Engineer: A lone tryptophan sits near the C-terminus of our target, a transcriptional regulator from an unclassified Microbacterium, and the starting antibody Fv gathers several side chains around it.

The target: MSRAESTDPVARLNDTFAPSVAFGLMAVLNDGADLEVETLRRIFPGDADGLRDAIRRLEAQRFVVVDRRLLRATGGDWVRTTPKGRAAFAAHLAALREIAWADEG

The starting design: VH: QVQLVQSGAEVKKPGASVKLSCKASGYTFTDYYMNWVRQAPGQGLEWIGRINPKKGKTSYAQKFQGRATLTADESTSTAYMELSSLRSEDTAVYFCARLKEPLEPGDRDYWGQGTLVTVSS VL: DIQMTQSPSSLSASVGDRVTITCRASQSVFHLLNWYQQKPGKAPKLLIYAALFLQSGVPSRFSGSGSGTDFTLTISSLQPEDFATYYCQQYYRNPLTFGQGTKVEIK

Analyst: Every structure and binding effect here is a computed estimate, plausible but unmeasured. Numbering is sequential along each chain. Binder residues carry VH or VL, and unlabelled ones, like that Trp101, are the target's. The reference is the best design so far.

Engineer: The first candidate is VH R50F/K57S with VL F30E. VH Arg50 rests against Trp101, VH Lys57 has no stable contact, and VL Phe30 covers Val10 and Leu13. What happens?

Analyst: A large predicted loss, with no reliable placement on the target. A carboxylate probably suits those hydrophobic residues poorly, though the mutations aren't separated.

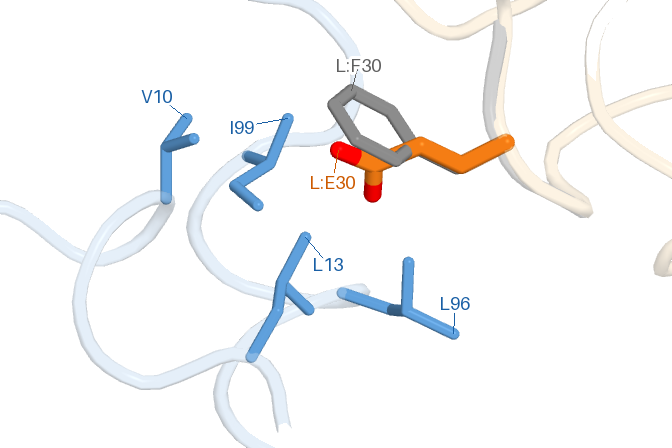
VL F30E, overlaid on the earlier pose near Val10 and Leu13, with the old side chain gray, the new orange and target residues blue. These views use one predicted model apiece and draw its polar contacts as dashes; some don't hold up in repeat predictions, and the text doesn't count them.

Engineer: What about VH S59L with VL F30W/Y92F? VH Ser59 lacks a partner, VL Phe30 covers Val10 and Leu13, and VL Tyr92 meets Ile99 while making backbone hydrogen bonds with Trp101 and Ala102.

Analyst: A predicted gain makes this the reference. VL Trp30 spans Leu13, Asn14, Asp15, Ala18 and His92, VL Phe92 meets Val10 and Ile99, and VH Leu59 grazes Glu104 and Gly105. The broad indole may outweigh the contacts lost around Trp101.

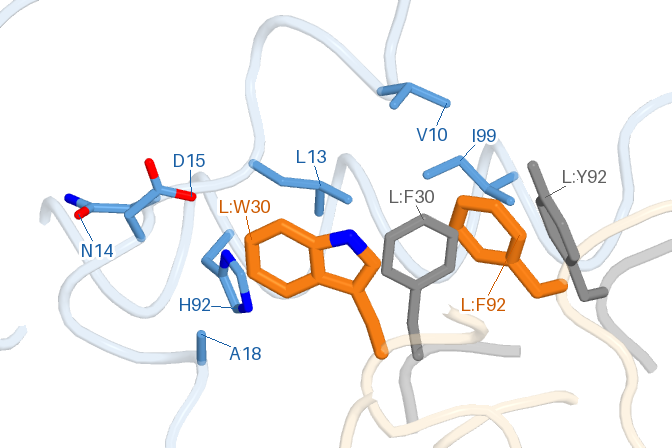
VL F30W/Y92F among Val10, Leu13, Ala18, His92 and Ile99.

Engineer: Next is VH P102Y with VL Y91E/F92W. VH Pro102 touches Ala100 and Trp101, VL Tyr91 touches Ala100, and VL Phe92 touches Val10 and Ile99.

Analyst: The predicted loss is large, and no dependable pose emerges. Bigger rings may crowd this helix, and burying a charge beside Ala100 could be costly.

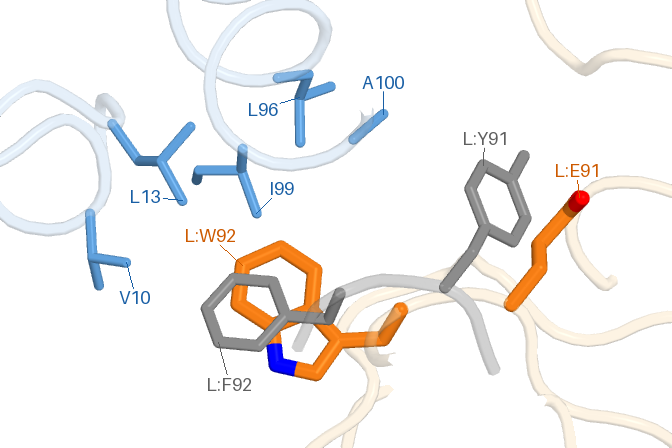
VL Y91E/F92W near Val10, Ile99 and Ala100.

Engineer: And VH P102G/E104D with VL F92Y? That changes the same proline and phenylalanine, plus VH Glu104, which forms a salt bridge with Arg97.

Analyst: It gives a predicted loss. The pose shifts, VH Gly102 and VH Asp104 hold nothing steadily, and VL Tyr92 meets Leu96 and Ile99. Glycine's flexibility and aspartate's shorter reach may loosen the loop.

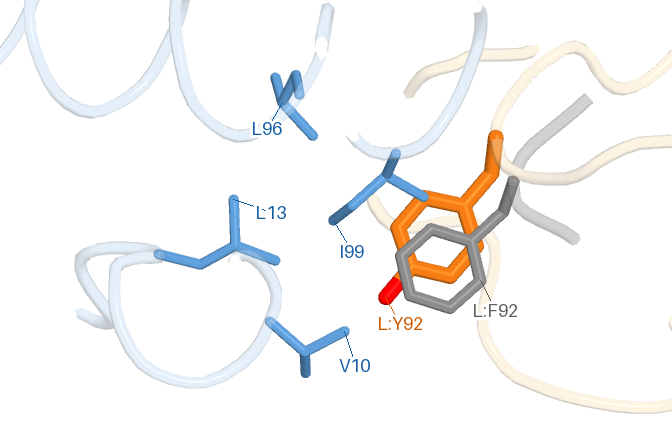
VL F92Y beside Val10, Leu96 and Ile99.

Engineer: How does VH Y33F/L59S with VL W30F fare? VH Tyr33 lies on Trp101, VH Leu59 grazes the target's tail, and VL Trp30 covers the patch around Leu13.

Analyst: There is a large predicted loss. VH Phe33 keeps Trp101 and VH Ser59 still brushes the tail, but VL Phe30 retains only Leu13. That shrunken footprint is the likeliest cause.

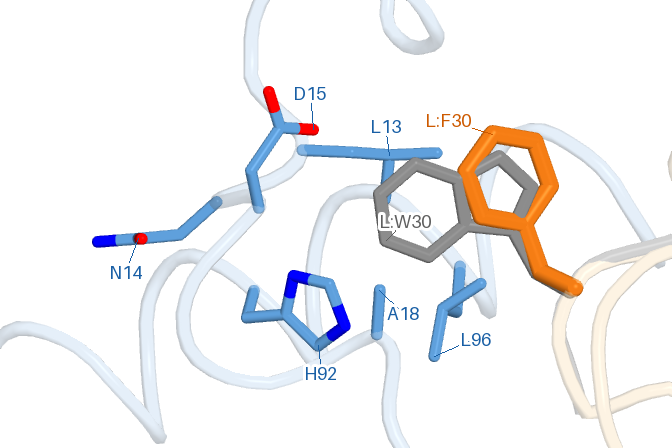
VL W30F against Leu13, Asn14, Asp15, Ala18 and His92.

Engineer: Consider VH E101R with VL P95K. VH Glu101 leans on Trp101, while VL Pro95 has no stable contact.

Analyst: This is a predicted gain, and both mutations carry forward. VH Arg101 stays on Trp101, and VL Lys95 finds no partner. VH Tyr33 adds a hydrogen bond to Trp101's backbone, and VL Arg93 pairs with Asp8. Arginine can stack on an indole, and positive charge may suit the acidic tail, but neither mutation is tested alone.

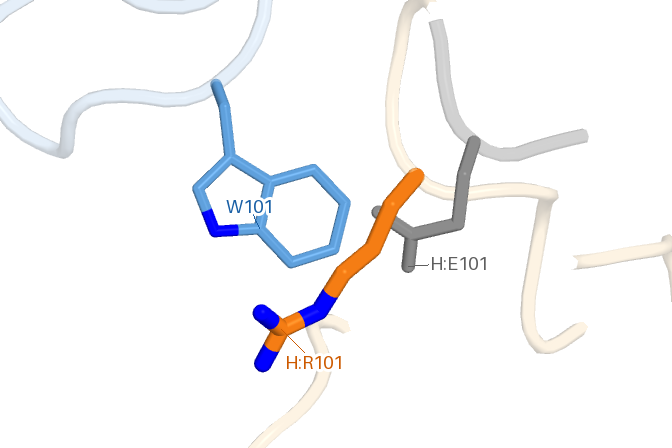
VH E101R beside the target's Trp101.

Engineer: Then VH K57N/P102E with VL Y91I? VH Lys57 contacts Asp103, VH Pro102 contacts Ala100 and Trp101, and VL Tyr91 contacts Ala100.

Analyst: The prediction is about level, so the reference stays. VH Glu102 keeps Ala100, while VH Asn57 and VL Ile91 only skim the target. The contacts don't explain why so little changes.

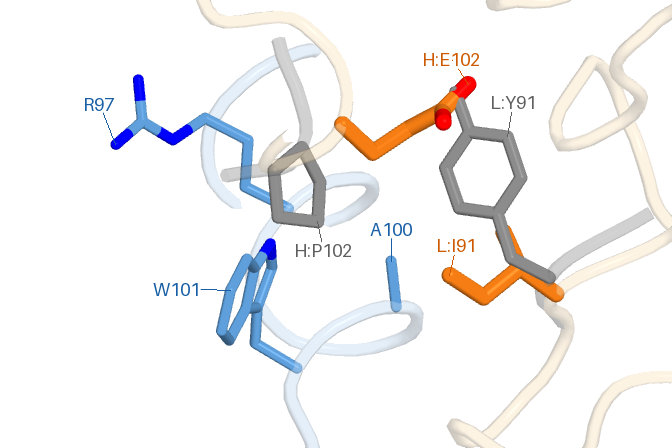
VH P102E and VL Y91I near Arg97, Ala100 and Trp101.

Engineer: What of VH Y33F/R101I/P102L? All three original residues touch Trp101, and VH Tyr33 hydrogen-bonds to its backbone and to Asp103.

Analyst: Essentially no predicted change. VH Phe33 keeps its packing without those bonds, VH Ile101 meets Ala100 and Trp101, and VH Leu102 takes over Leu96 and Arg97 from VH Leu103. It looks like an even trade.

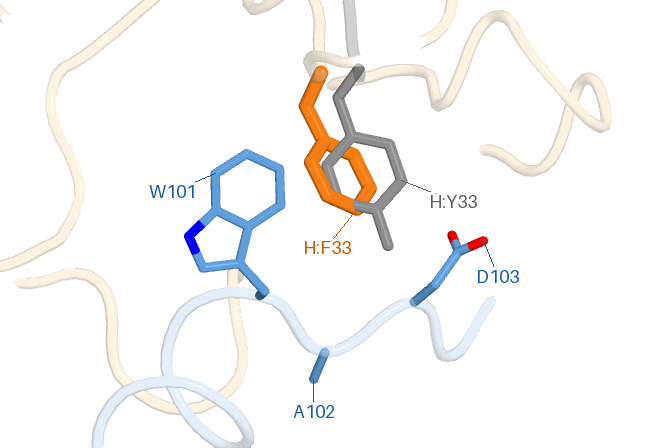
VH Y33F beside Trp101, Ala102 and Asp103.

Engineer: And VH Y32H/Y33F? VH Tyr32 only brushes Trp101, while VH Tyr33 bonds to Trp101 and Asp103.

Analyst: Again a predicted tie. VH His32 has no lasting contact and VH Phe33 stays on Trp101, suggesting the tyrosine's hydrogen bonds are dispensable.

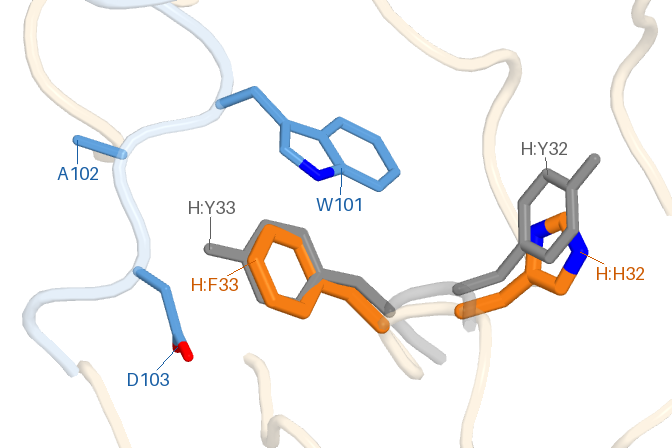
VH Y32H/Y33F near Trp101 and Asp103.

Engineer: Another candidate pairs VH Y33A, at that same tyrosine, with VL N94W. VL Asn94 touches Ala102 and bonds to its backbone.

Analyst: Predicted binding hardly moves. VH Ala33 just grazes Asp103, and VL Trp94 rests on Ala102 without the bond. Either the lost ring matters little or the new one compensates.

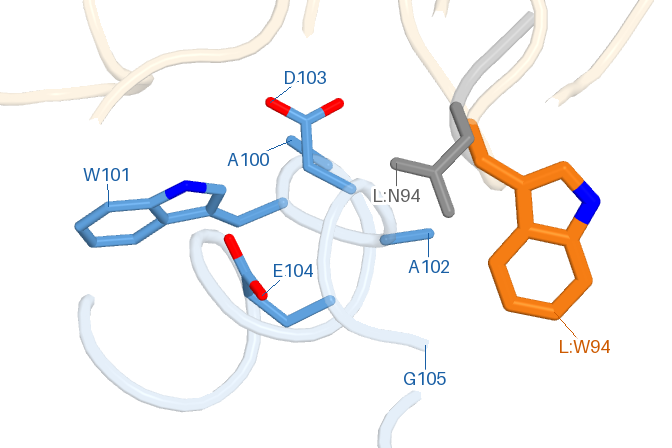
VL N94W along the target from Ala100 to Gly105.

Engineer: How about VL L52I/F53M? Both original residues touch Phe23, and VL Phe53 also reaches Ala27.

Analyst: It comes out even in the prediction, leaving the reference in place. Isoleucine and methionine keep those contacts, so this surface seems to accept different hydrophobic shapes.

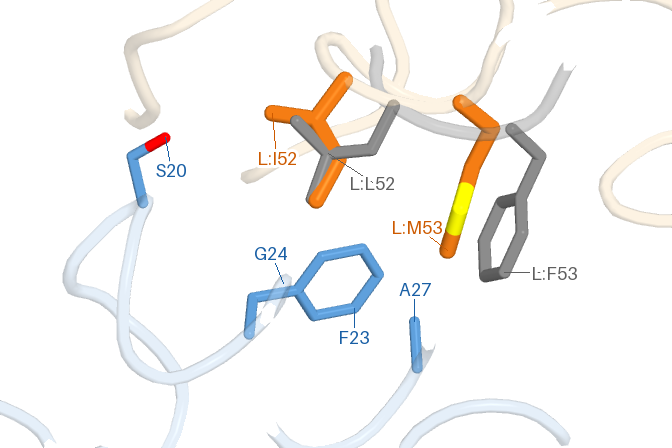
VL L52I/F53M facing Phe23 and Ala27.

Engineer: And VL W30R/H31M? VL Trp30 covers Leu13, Ala18 and His92, and VL His31 meets Ala18 and Phe23.

Analyst: A loss is predicted. VL Arg30 keeps only Leu13, VL Met31 only Phe23, and VL Gly66 loses its bond to Ser20. Flexible chains probably cover this patch less well than rings.

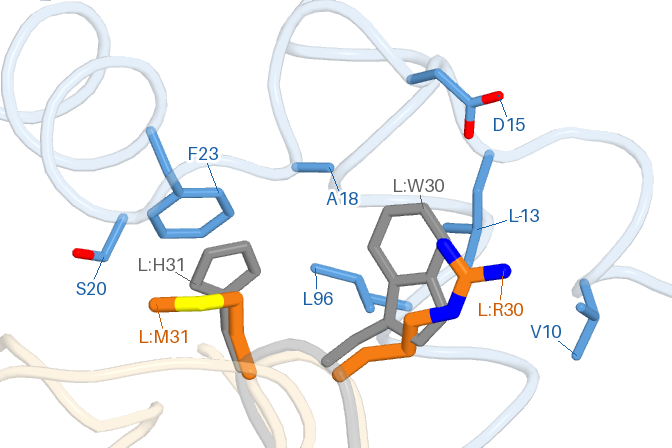
VL W30R/H31M near Leu13, Ala18 and Phe23.

Engineer: What about VH Y32H/Y33F with VL L33A? The tyrosines sit by Trp101 and Asp103 as before, and VL Leu33 has no stable target contact.

Analyst: That brings a predicted gain and a new reference. VH His32 brushes Trp101, and VH Phe33 lies on Trp101 and Asp103. VL Asn94 now reaches Ala100 and Trp101, and VH Arg50 bonds to the backbone of the target's Glu104. Since the VH pair alone is neutral, VL L33A makes the difference here. The alanine has no target partner, so it may let neighbouring loops resettle.

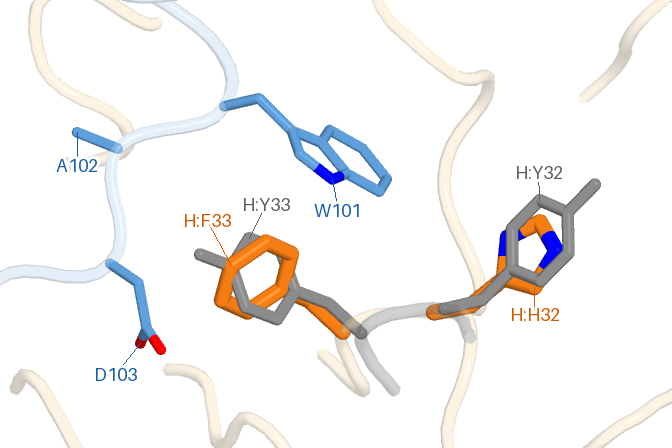
VH Y32H/Y33F alongside Trp101, Ala102 and Asp103.

Engineer: Take VH F33Y/L59I with VL Y91Q. VH Phe33 touches Trp101 and Asp103, VH Leu59 grazes Glu104, and VL Tyr91 meets Ala100.

Analyst: The result is a predicted loss. VH Tyr33 keeps Trp101 and bonds to Ala102's backbone, VH Ile59 loses touch, and VL Gln91 keeps Ala100. VH Arg50 and VH Lys57 give up bonds to the acidic tail, which may explain it.

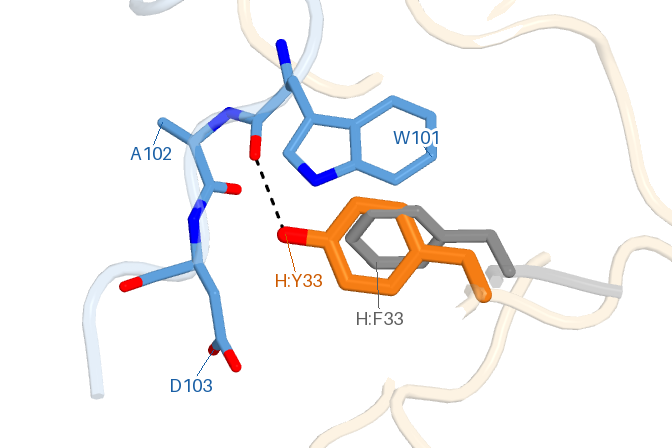
VH F33Y near Trp101, Ala102 and Asp103.

Engineer: And VL W30I/H31Y/Y91F? VL Trp30 spans the Leu13 patch, VL Tyr91 meets Ala100, and VL His31 touches Ala18 and Phe23 while bonding to the backbones of Phe17 and Ala18.

Analyst: This too is a predicted loss. VL Ile30 reaches just Leu13 and Leu96, and VL Phe91 keeps Ala100. VL Tyr31 adds contacts, including a hydrogen bond to His92, but these apparently can't offset the missing indole and the tail bonds VH Arg50 loses.

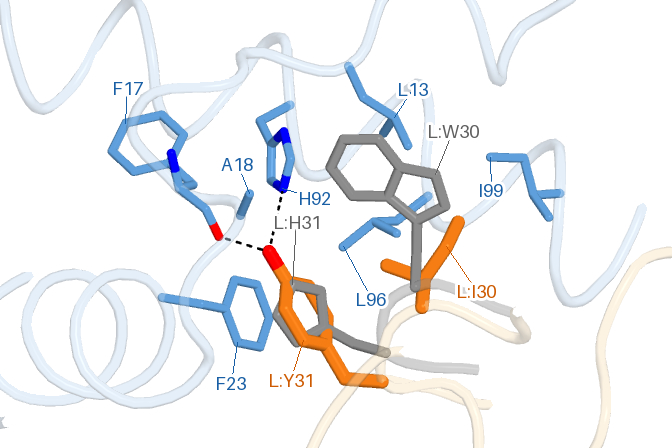
VL W30I/H31Y among Leu13, Phe17, Phe23, His92 and Leu96.

Engineer: Which design is best overall?

Analyst: The one carrying VH Y32H/Y33F/S59L/E101R and VL F30W/L33A/Y92F/P95K. It shows a large predicted gain over the start, with a confidently modelled interface.

Its sequence: VH: QVQLVQSGAEVKKPGASVKLSCKASGYTFTDHFMNWVRQAPGQGLEWIGRINPKKGKTLYAQKFQGRATLTADESTSTAYMELSSLRSEDTAVYFCARLKRPLEPGDRDYWGQGTLVTVSS VL: DIQMTQSPSSLSASVGDRVTITCRASQSVWHLANWYQQKPGKAPKLLIYAALFLQSGVPSRFSGSGSGTDFTLTISSLQPEDFATYYCQQYFRNKLTFGQGTKVEIK

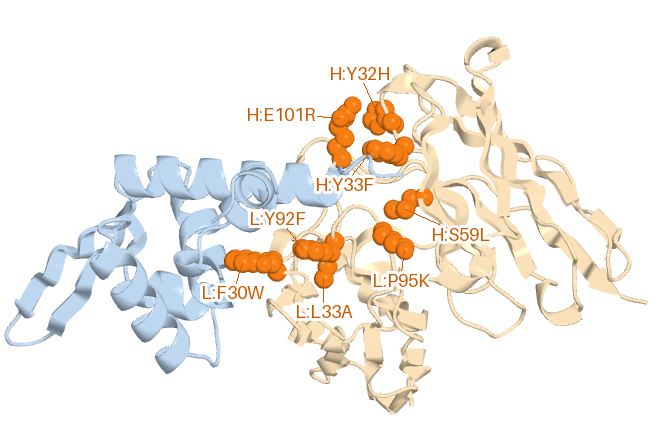
The final complex, target pale blue and binder pale orange, with side chains that differ from the start as orange spheres.

Engineer: So what does this target want?

Analyst: The predictions favor tryptophan at VL 30, spread over Leu13, Ala18 and His92. Every candidate replacing it loses, though always alongside other mutations. They also favor VL His31 by Ala18, and hydrophobic side chains at VL 52 and 53 for Phe23 and at VL 32 and 92 for Ile99.

Around Trp101, the favored set is VH Phe33, VH Arg101, VH Pro102 and VL Asn94, although each is replaced in some neutral candidate. A small residue at VL 33 seems to help indirectly, while VH Arg50, VH Asn52 and VH Lys57 give Asp103 positive or polar partners.

The predictions discourage shrinking or charging VL 30, and combinations that put glutamate or glutamine at VL 91, or glycine or tyrosine at VH 102.